# Minibinder design against UPF0234 protein COU74_00620

The target was the bacterial UPF0234 protein COU74_00620.

Target sequence: MAKEHSMDITIQFDFQELKNAVEQTKKEAVNRFDLKDANVEIELSEDNIKITAQSEMQIDSIHGILIKKMISRSVSPLVLKREPAKEIGGMRMREEMKLIKALDQENGKKIANIIRESFPKSKPNIQGDTVRVTSQSIDELQQIIATLRADEKLALPLEFGNYR

Starting binder sequence: SRERRMRRLIRELARLIALQYEAIQRDVEASGDPEDREELRRFFERFADAMERFAEVDDEEEQDRLLDEAIEILTQADAFFREARRRAQ

The two are predicted to dock like this:
């Protein structure tokens, strides 16, 4: 009788810690020489962050500050997907950064394919925003985690849990 | 624990940078402007050097300084790459 082990692969992050990182970013931006006169606005919503400043260069600077605060608070920089900045009138620029909050179908398929190619004895199964991986070996599950975390083209803030 | 988590998140930042670099590298190489290619190479070398030094350092304050350096390089490269991409069109 073969014993089966499983784990779930998801995307999750602590939204309160992201909110805290955004608040720290606002405080630093007020005091930065290159940003203090830029009328910086940073808005966090459930699904995005919108940054308004006077130039793309200033938005880049704010993004750098935000990444640092996020890392310090254990929030992955991979949760942000930057959209190109737009002019919004009044010599203002705005950029939207989408929050990567869940595995979509495309990325779930990519993960499953990587697992199938590298670990043909394991069984990845896509279940909504989760990929469940079944294996007869706990060691194989650990190797799968290491492979996914090392994949340079798979830039996703993956979490692994619900081990059985 | 805190050090292990920090190293993981910095590797994730490096992945983000590498993905953006691949996209821009293709556009800049297609344009044929040798000055933009050389500047791109210099940014990548500076970033790779910072990441190598980060991997070798155990001191928390030095790791923080190297993280600041890596983010500064990213910020400067973003501005350059945006302009280089416009010139390539």
């Amino acid at each position: 009788m073969a014993k089966e082990h499983s784990m779930d692969i998801t995307i999750q992050f602590d939204f309160q810690e992201l909110k805290n990182a955004v608040e720290q970013t606002k405080k630093e931006a007020v005091n930065r020489f290159d940003l203090k006169d830029a009328n910086v606005e940073i808005e966090l919503s459930e699904d995005n962050i919108k940054i308004t400043a006077q130039s793309e260069m200033q938005i880049d600077s704010i993004h750098g500050i935000l990444i640092k605060k996020m890392i310090s608070r254990s929030v992955s920089p991979l949760v942000l997907k930057r959209e190109p900045a737009k002019e919004i009138g009044g010599m203002r620029m705005r950029e939207e950064m989408k929050l990567i909050k869940a595995l979509d179908q495309e990325n779930g398929k990519k993960i499953a394919n990587i697992i199938r190619e590298s670990f043909p004895k394991s069984k990845p199964n896509i279940q909504g925003d989760t990929v469940r991986v079944t294996s007869q070996s706990i060691d194989e599950l650990q190797q799968i985690i290491a492979t996914l975390r090392a994949d340079e083209k798979l830039a996703l803030p993956l979490e692994f849990g619900n081990y059985r | 624990s805190r050090e292990r988590r920090m190293r993981r998140l910095i590797r994730e930042l490096a992945r983000l940078i590498a993905l953006q670099y691949e996209a821009i590298q293709r556009d800049v190489e297609a344009s044929g402007d040798p000055e933009d290619r050389e500047e791109l190479r210099r940014f990548f070398e500076r970033f790779a050097d910072a990441m190598e030094r980060f991997a070798e350092v155990d001191d928390e304050e030095e790791q923080d300084r190297l993280l600041d350096e890596a983010i500064e390089i990213l910020t400067q490269a973003d501005a350059f790459f945006r302009e280089a991409r416009r010139r390539a069109q």

All structures and effects on binding described here were computed by a prediction model, and none was measured.

Variant 1. R8Q, in the binder's first helix, was predicted to improve binding and was adopted into the parent sequence. The arginine had rested against target R149, placing like charges together. Glutamine kept the contact and added a hydrogen bond, probably turning a repulsion into a favorable polar pairing. Binder R5 also gained a salt bridge to target E159.

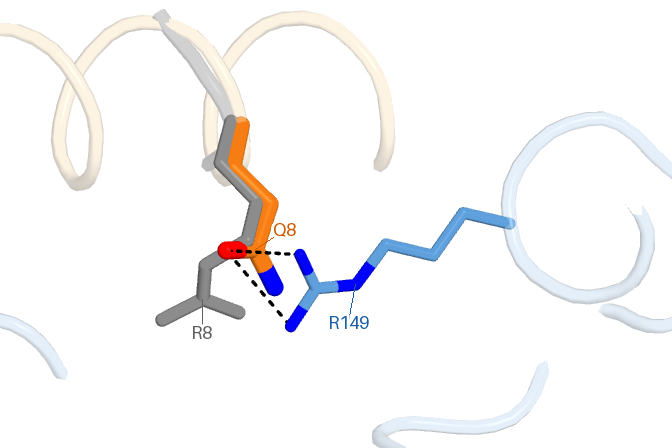
R8Q beside target R149, with the old side chain in gray, the new one in orange and the target in blue. Each close-up shows one of several predicted models, with close polar atoms joined by dashes; the discussion ignores those that don't recur across predictions.

Variant 2. Combining R15D in helix 1 with D68F in helix 3 gave a large predicted loss, and both were discarded. Position 15 lost its hydrogen bonds to the backbone of target R149 and D151 and brought a negative charge beside target E152. Phenylalanine at 68 gave up a salt bridge to target K68. The binder shifted, and its D64 also lost its bridge to that lysine. Either change could have been responsible.

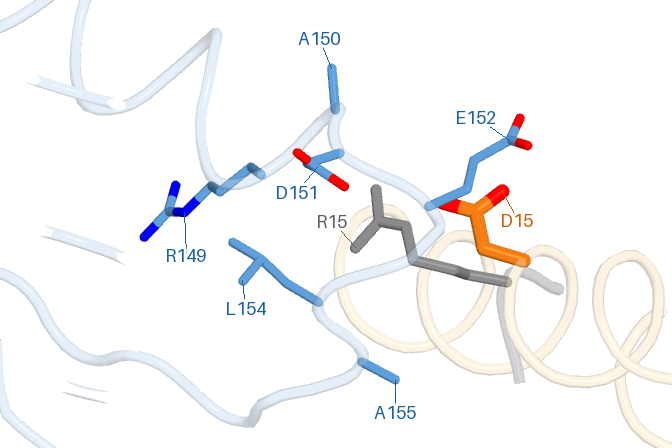
R15D with target R149, A150, D151, E152, L154 and A155.

Variant 3. With R5A and D68L, the design was much less likely to bind, by the model, and was set aside. It could not be placed reliably on the target. In the parent sequence, R5 had bonded to target E159 and the backbone of target S74, while D68 had paired with target K68. Neither nonpolar side chain could supply those interactions.

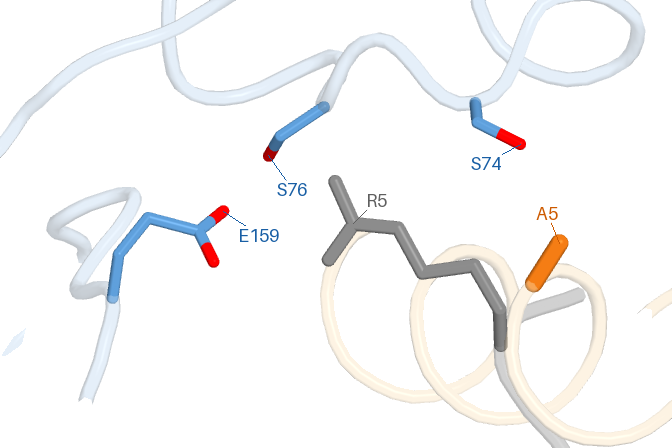
R5A laid onto the parent's pose, with target S74, S76 and E159.

Variant 4. E22K, in helix 1, was predicted to be neutral and was not retained. The glutamate had made no consistent target contact, whereas lysine formed a salt bridge with target E152. A charge pair at the edge of an interface may be worth little because water competes for both partners.

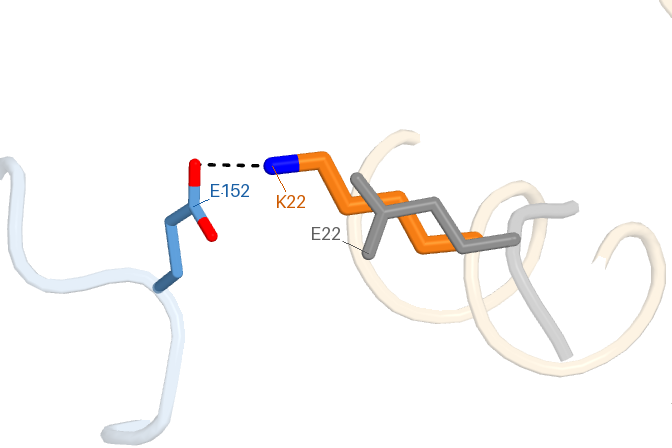
E22K with target E152.

Variant 5. I71A and R82Y, both in helix 3, were predicted to be strongly deleterious together and were dropped. No dependable complex emerged. Binder I71 had lain against target G64 and K68, and binder R82 had formed salt bridges with target E56 and D60. The loss of hydrophobic bulk, positive charge or both may have mattered.

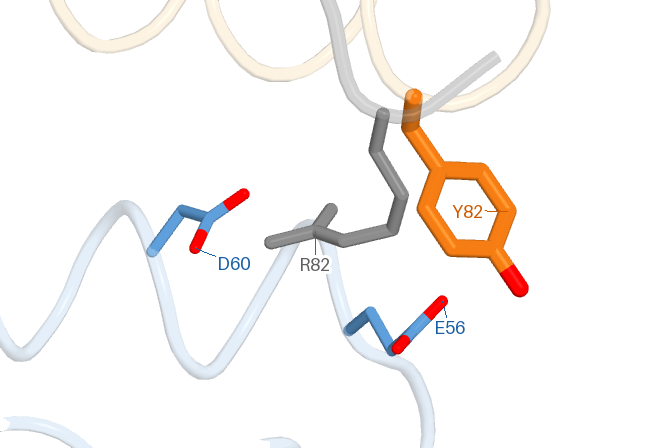
Binder R82Y superimposed on the parent's pose, with target E56 and D60.

Variant 6. E12A, in helix 1, was predicted to impair binding, so the glutamate stayed. Alanine still touched target L78 and reached target P77, but could not keep the hydrogen bond to target S76. Binder L9 and L13 also lost some contact with this loop. The hydrogen bond may have helped seat the helix.

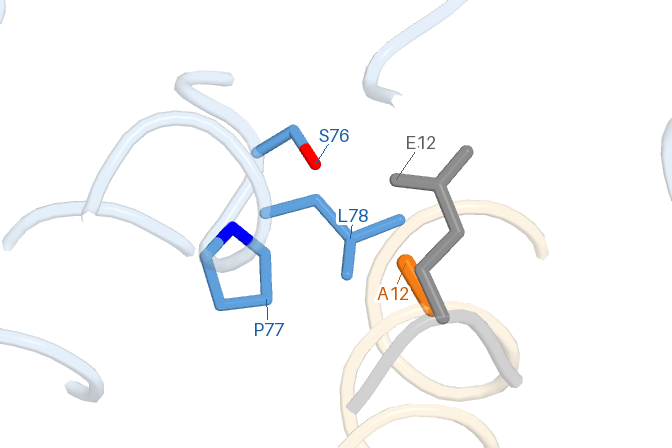
E12A with target S76, P77 and L78.

Variant 7. E12F together with R86I, near the end of helix 3, produced a large predicted loss and was rejected. The model found no reliable arrangement for the complex. Phenylalanine could not reproduce the hydrogen bond to target S76 and may have crowded that loop, while isoleucine could not replace the salt bridge from binder R86 to target E56.

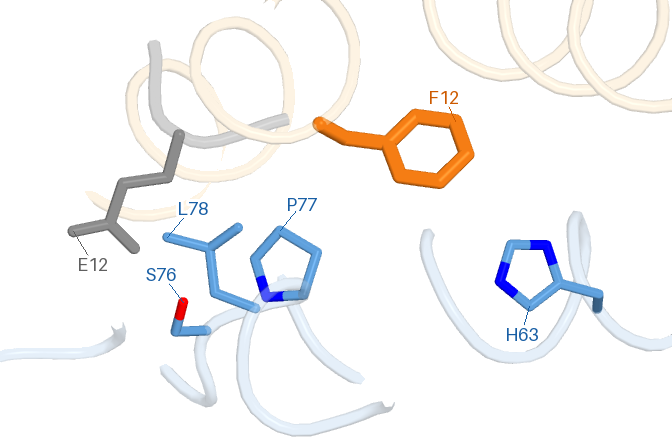
E12F laid onto the parent's pose, with target H63, S76, P77 and L78.

Variant 8. L19Q, in helix 1, left predicted binding about the same and was not carried forward. Leucine had touched target K153 and A155, and glutamine kept only the latter contact. This suggested that the position did not depend on a hydrophobic side chain.

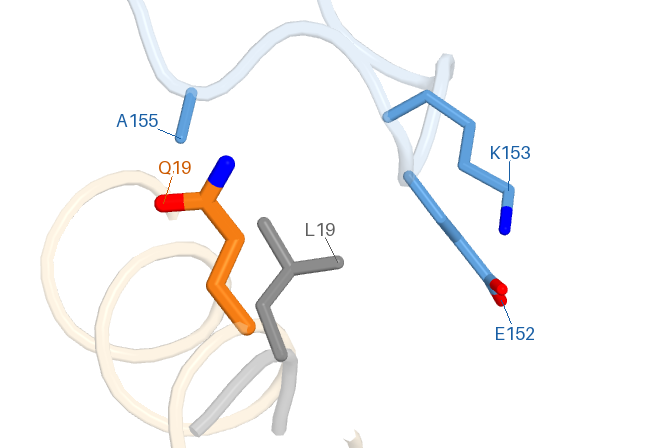
L19Q with target E152, K153 and A155.

Variant 9. The reversion Q8R, paired with L13D in the same helix, was predicted to impair binding severely, and neither was kept. The binder's placement was too uncertain to assign contacts. Its L13 had rested on target I67 and P77, a nonpolar patch where burying aspartate would probably be costly. Arginine at 8 may also have restored the repulsion with target R149.

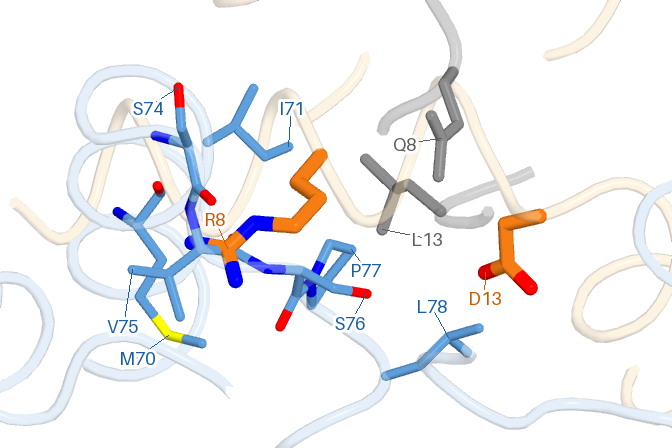
L13D and Q8R laid onto the parent's pose, with target M70, I71 and S74 through L78.

Variant 10. R15K with R86Q was predicted to be neutral, leaving the parent sequence as it was. Lysine kept the hydrogen bonds to the backbone of target R149 and D151 and added others to that of target L148 and L154, suggesting that either basic residue suited this site. Glutamine at 86 only grazed target E56, so the former salt bridge appeared dispensable, although the changes could have offset each other.

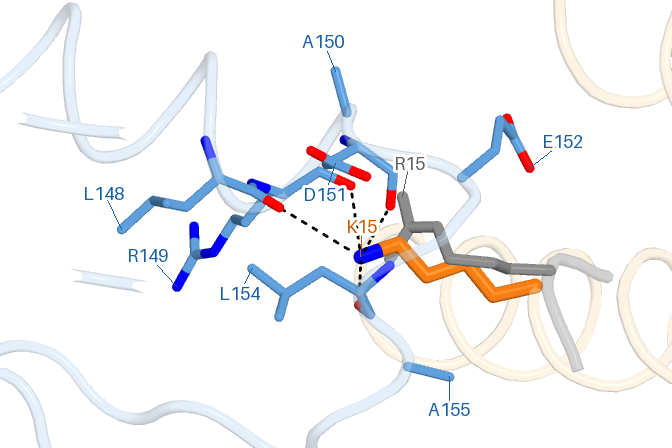
R15K with target L148 through E152, L154 and A155.

Variant 11. Q8Y made the design far less likely to bind, by the model, and glutamine was retained. Tyrosine still lay against target R149 but made no hydrogen bond, and binder L9 lost contact with target P77. A neutral side chain was evidently not enough. The ring may have been too bulky, though the contacts did not fully explain so large a loss.

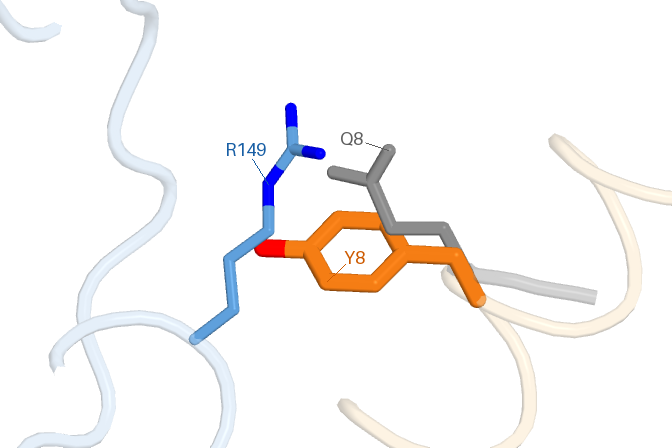
Q8Y with target R149.

Variant 12. F44K in helix 2 and R87K in helix 3 brought a predicted gain, and both entered the parent sequence. Neither position consistently touched the target before or after, so the contacts did not explain the result. An indirect effect through the binder's own fold was possible.

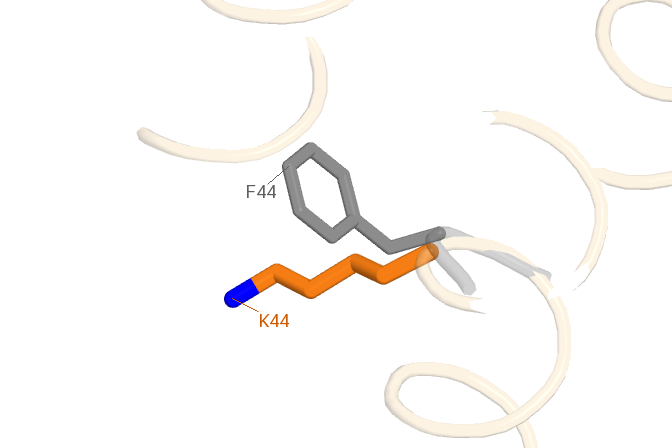
F44K, with no target residue near enough to be drawn.

Variant 13. E12A, repeated on the updated parent sequence, was again predicted to be deleterious and was discarded. As before, alanine touched target P77 and L78, the hydrogen bond to target S76 disappeared, and binder L9 lost contact with target V75. The repetition strengthened the inference that glutamate helped hold this loop.

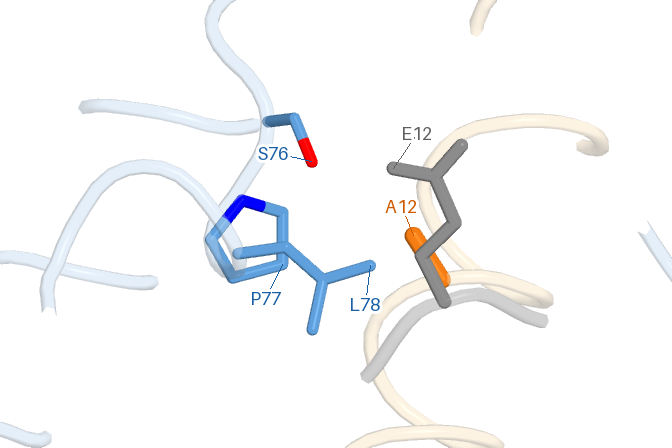
E12A alongside target S76, P77 and L78.

Variant 14. T75V and D78Q, in helix 3, were jointly predicted to be beneficial and were carried forward. Both positions stayed against target D60. Glutamine removed a negative charge beside that aspartate, at the price of a salt bridge to target R82. Relief of repulsion was a plausible cause, but the more hydrophobic valine could also have contributed.

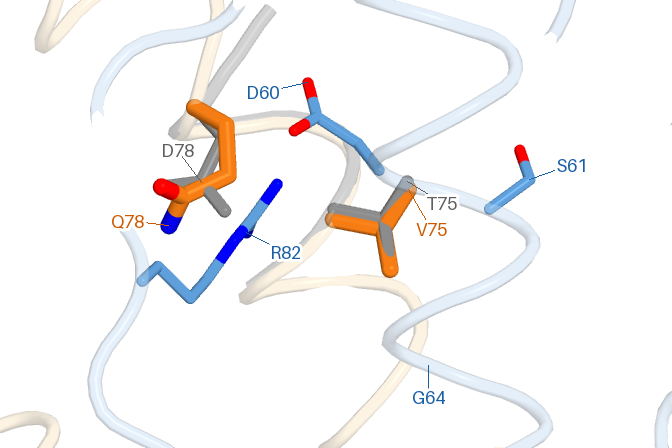
T75V and D78Q with target D60, S61, G64 and R82.

Variant 15. L13Y and I71F together led to a large predicted loss and were not adopted. Binder L13 had only brushed the target in this parent, whereas tyrosine pressed against target H63, I67 and P77. Phenylalanine lost the isoleucine's contact with target I67, and binder R15 and L67 lost their packing against target E152 and K68, respectively. The two rings may have been too large for the helices to sit closely.

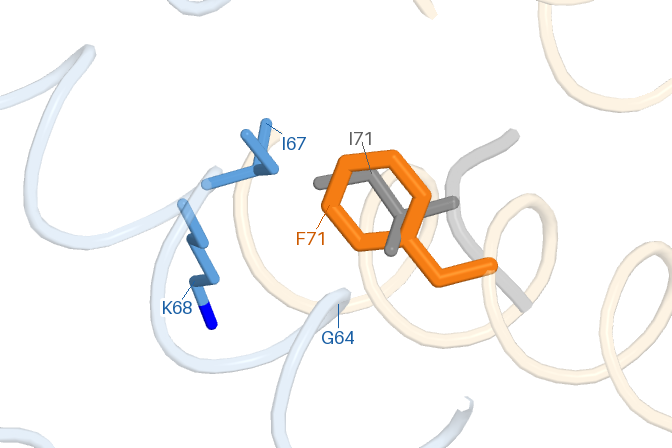
Binder I71F with target G64, I67 and K68.

Variant 16. L13V, combined with D64E in helix 3, was predicted to impair binding greatly, and the parent sequence stood. Valine, like leucine, made only slight contact with the target, and glutamate preserved the salt bridge to target K68. Binder L67 lost contact with that lysine, but these modest differences left the size of the effect unexplained.

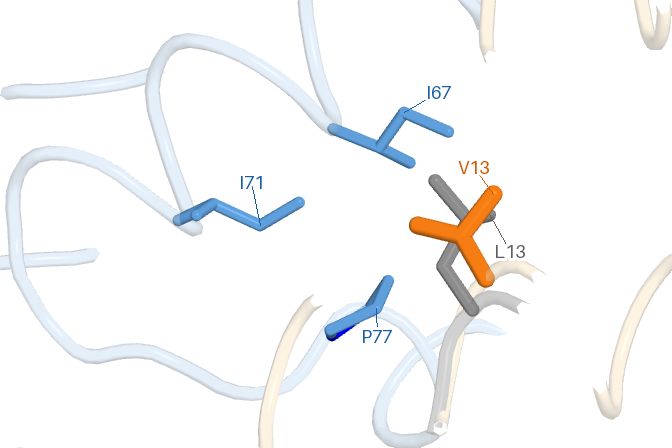
L13V with target I67, I71 and P77.

Variant 17. With L16G in helix 1 and A50V in helix 2, the design was more likely to bind, by the model, and both changes were kept. Leucine had rested against target L78, whereas glycine scarcely reached target L78 and A155. Position 50 had no consistent target contact in either form. The contacts did not account for the gain, and neither change could be credited alone.

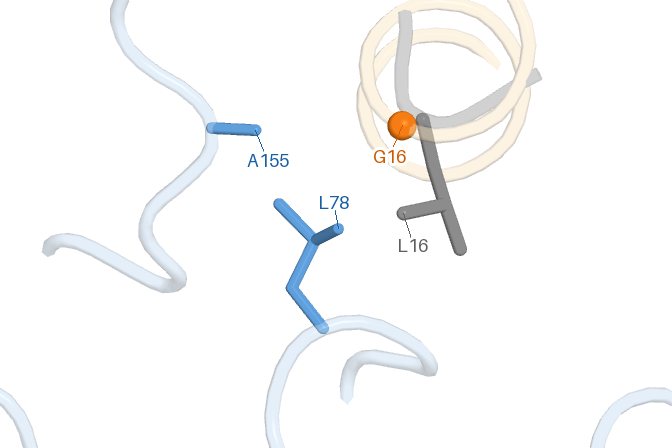
L16G with target L78 and A155.

The best design overall was variant 17, which carried R8Q, L16G, F44K, A50V, T75V, D78Q and R87K. It showed a large predicted gain over the starting binder, and its interface was modelled with confidence.

Final binder sequence: SRERRMRQLIRELARGIALQYEAIQRDVEASGDPEDREELRRFKERFADVMERFAEVDDEEEQDRLLDEAIEILVQAQAFFREARRKAQ

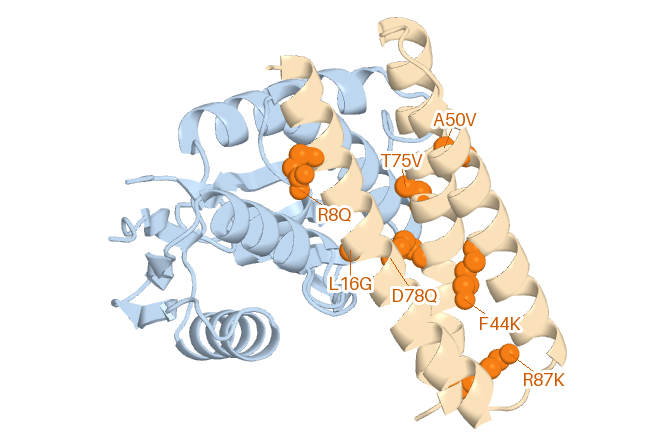
The whole final complex, with the target in pale blue, the binder in pale orange and side chains that differ from the start as orange spheres.

The predictions favored a binder that met this target with helices 1 and 3, using an aliphatic center flanked by polar contacts. Binder M6, L9, L13, L67 and I71 covered target G64, I67, K68, I71 and the stretch from S74 to P77. Leucine at binder position 13 and isoleucine at 71 were the safest choices. Every variant that replaced either gave a large predicted loss, although each carried two changes.

Along helix 1, the model preferred glutamine at 8, facing target R149, and glutamate at 12, bonded to target S76. These preferences had the clearest support because they came from single changes. Arginine or lysine at 15 suited the target backbone around D151, and binder R5 engaged target S74 and E159. Binder positions 19 and 22 tolerated the changes tried.

Along helix 3, the favored design matched the target's charges. Acidic binder D64 and D68 paired with target K68, uncharged V75 and Q78 lay against target D60, and basic binder R82 bridged to target E56 and D60.

The predictions argued against arginine or tyrosine at binder position 8 and against giving up the hydrogen bond at 12. On the weaker evidence of paired changes, they also disfavored aspartate at 13 or 15, larger or smaller side chains at 13 and 71, and uncharged hydrophobic replacements for binder R5, D68 and R82.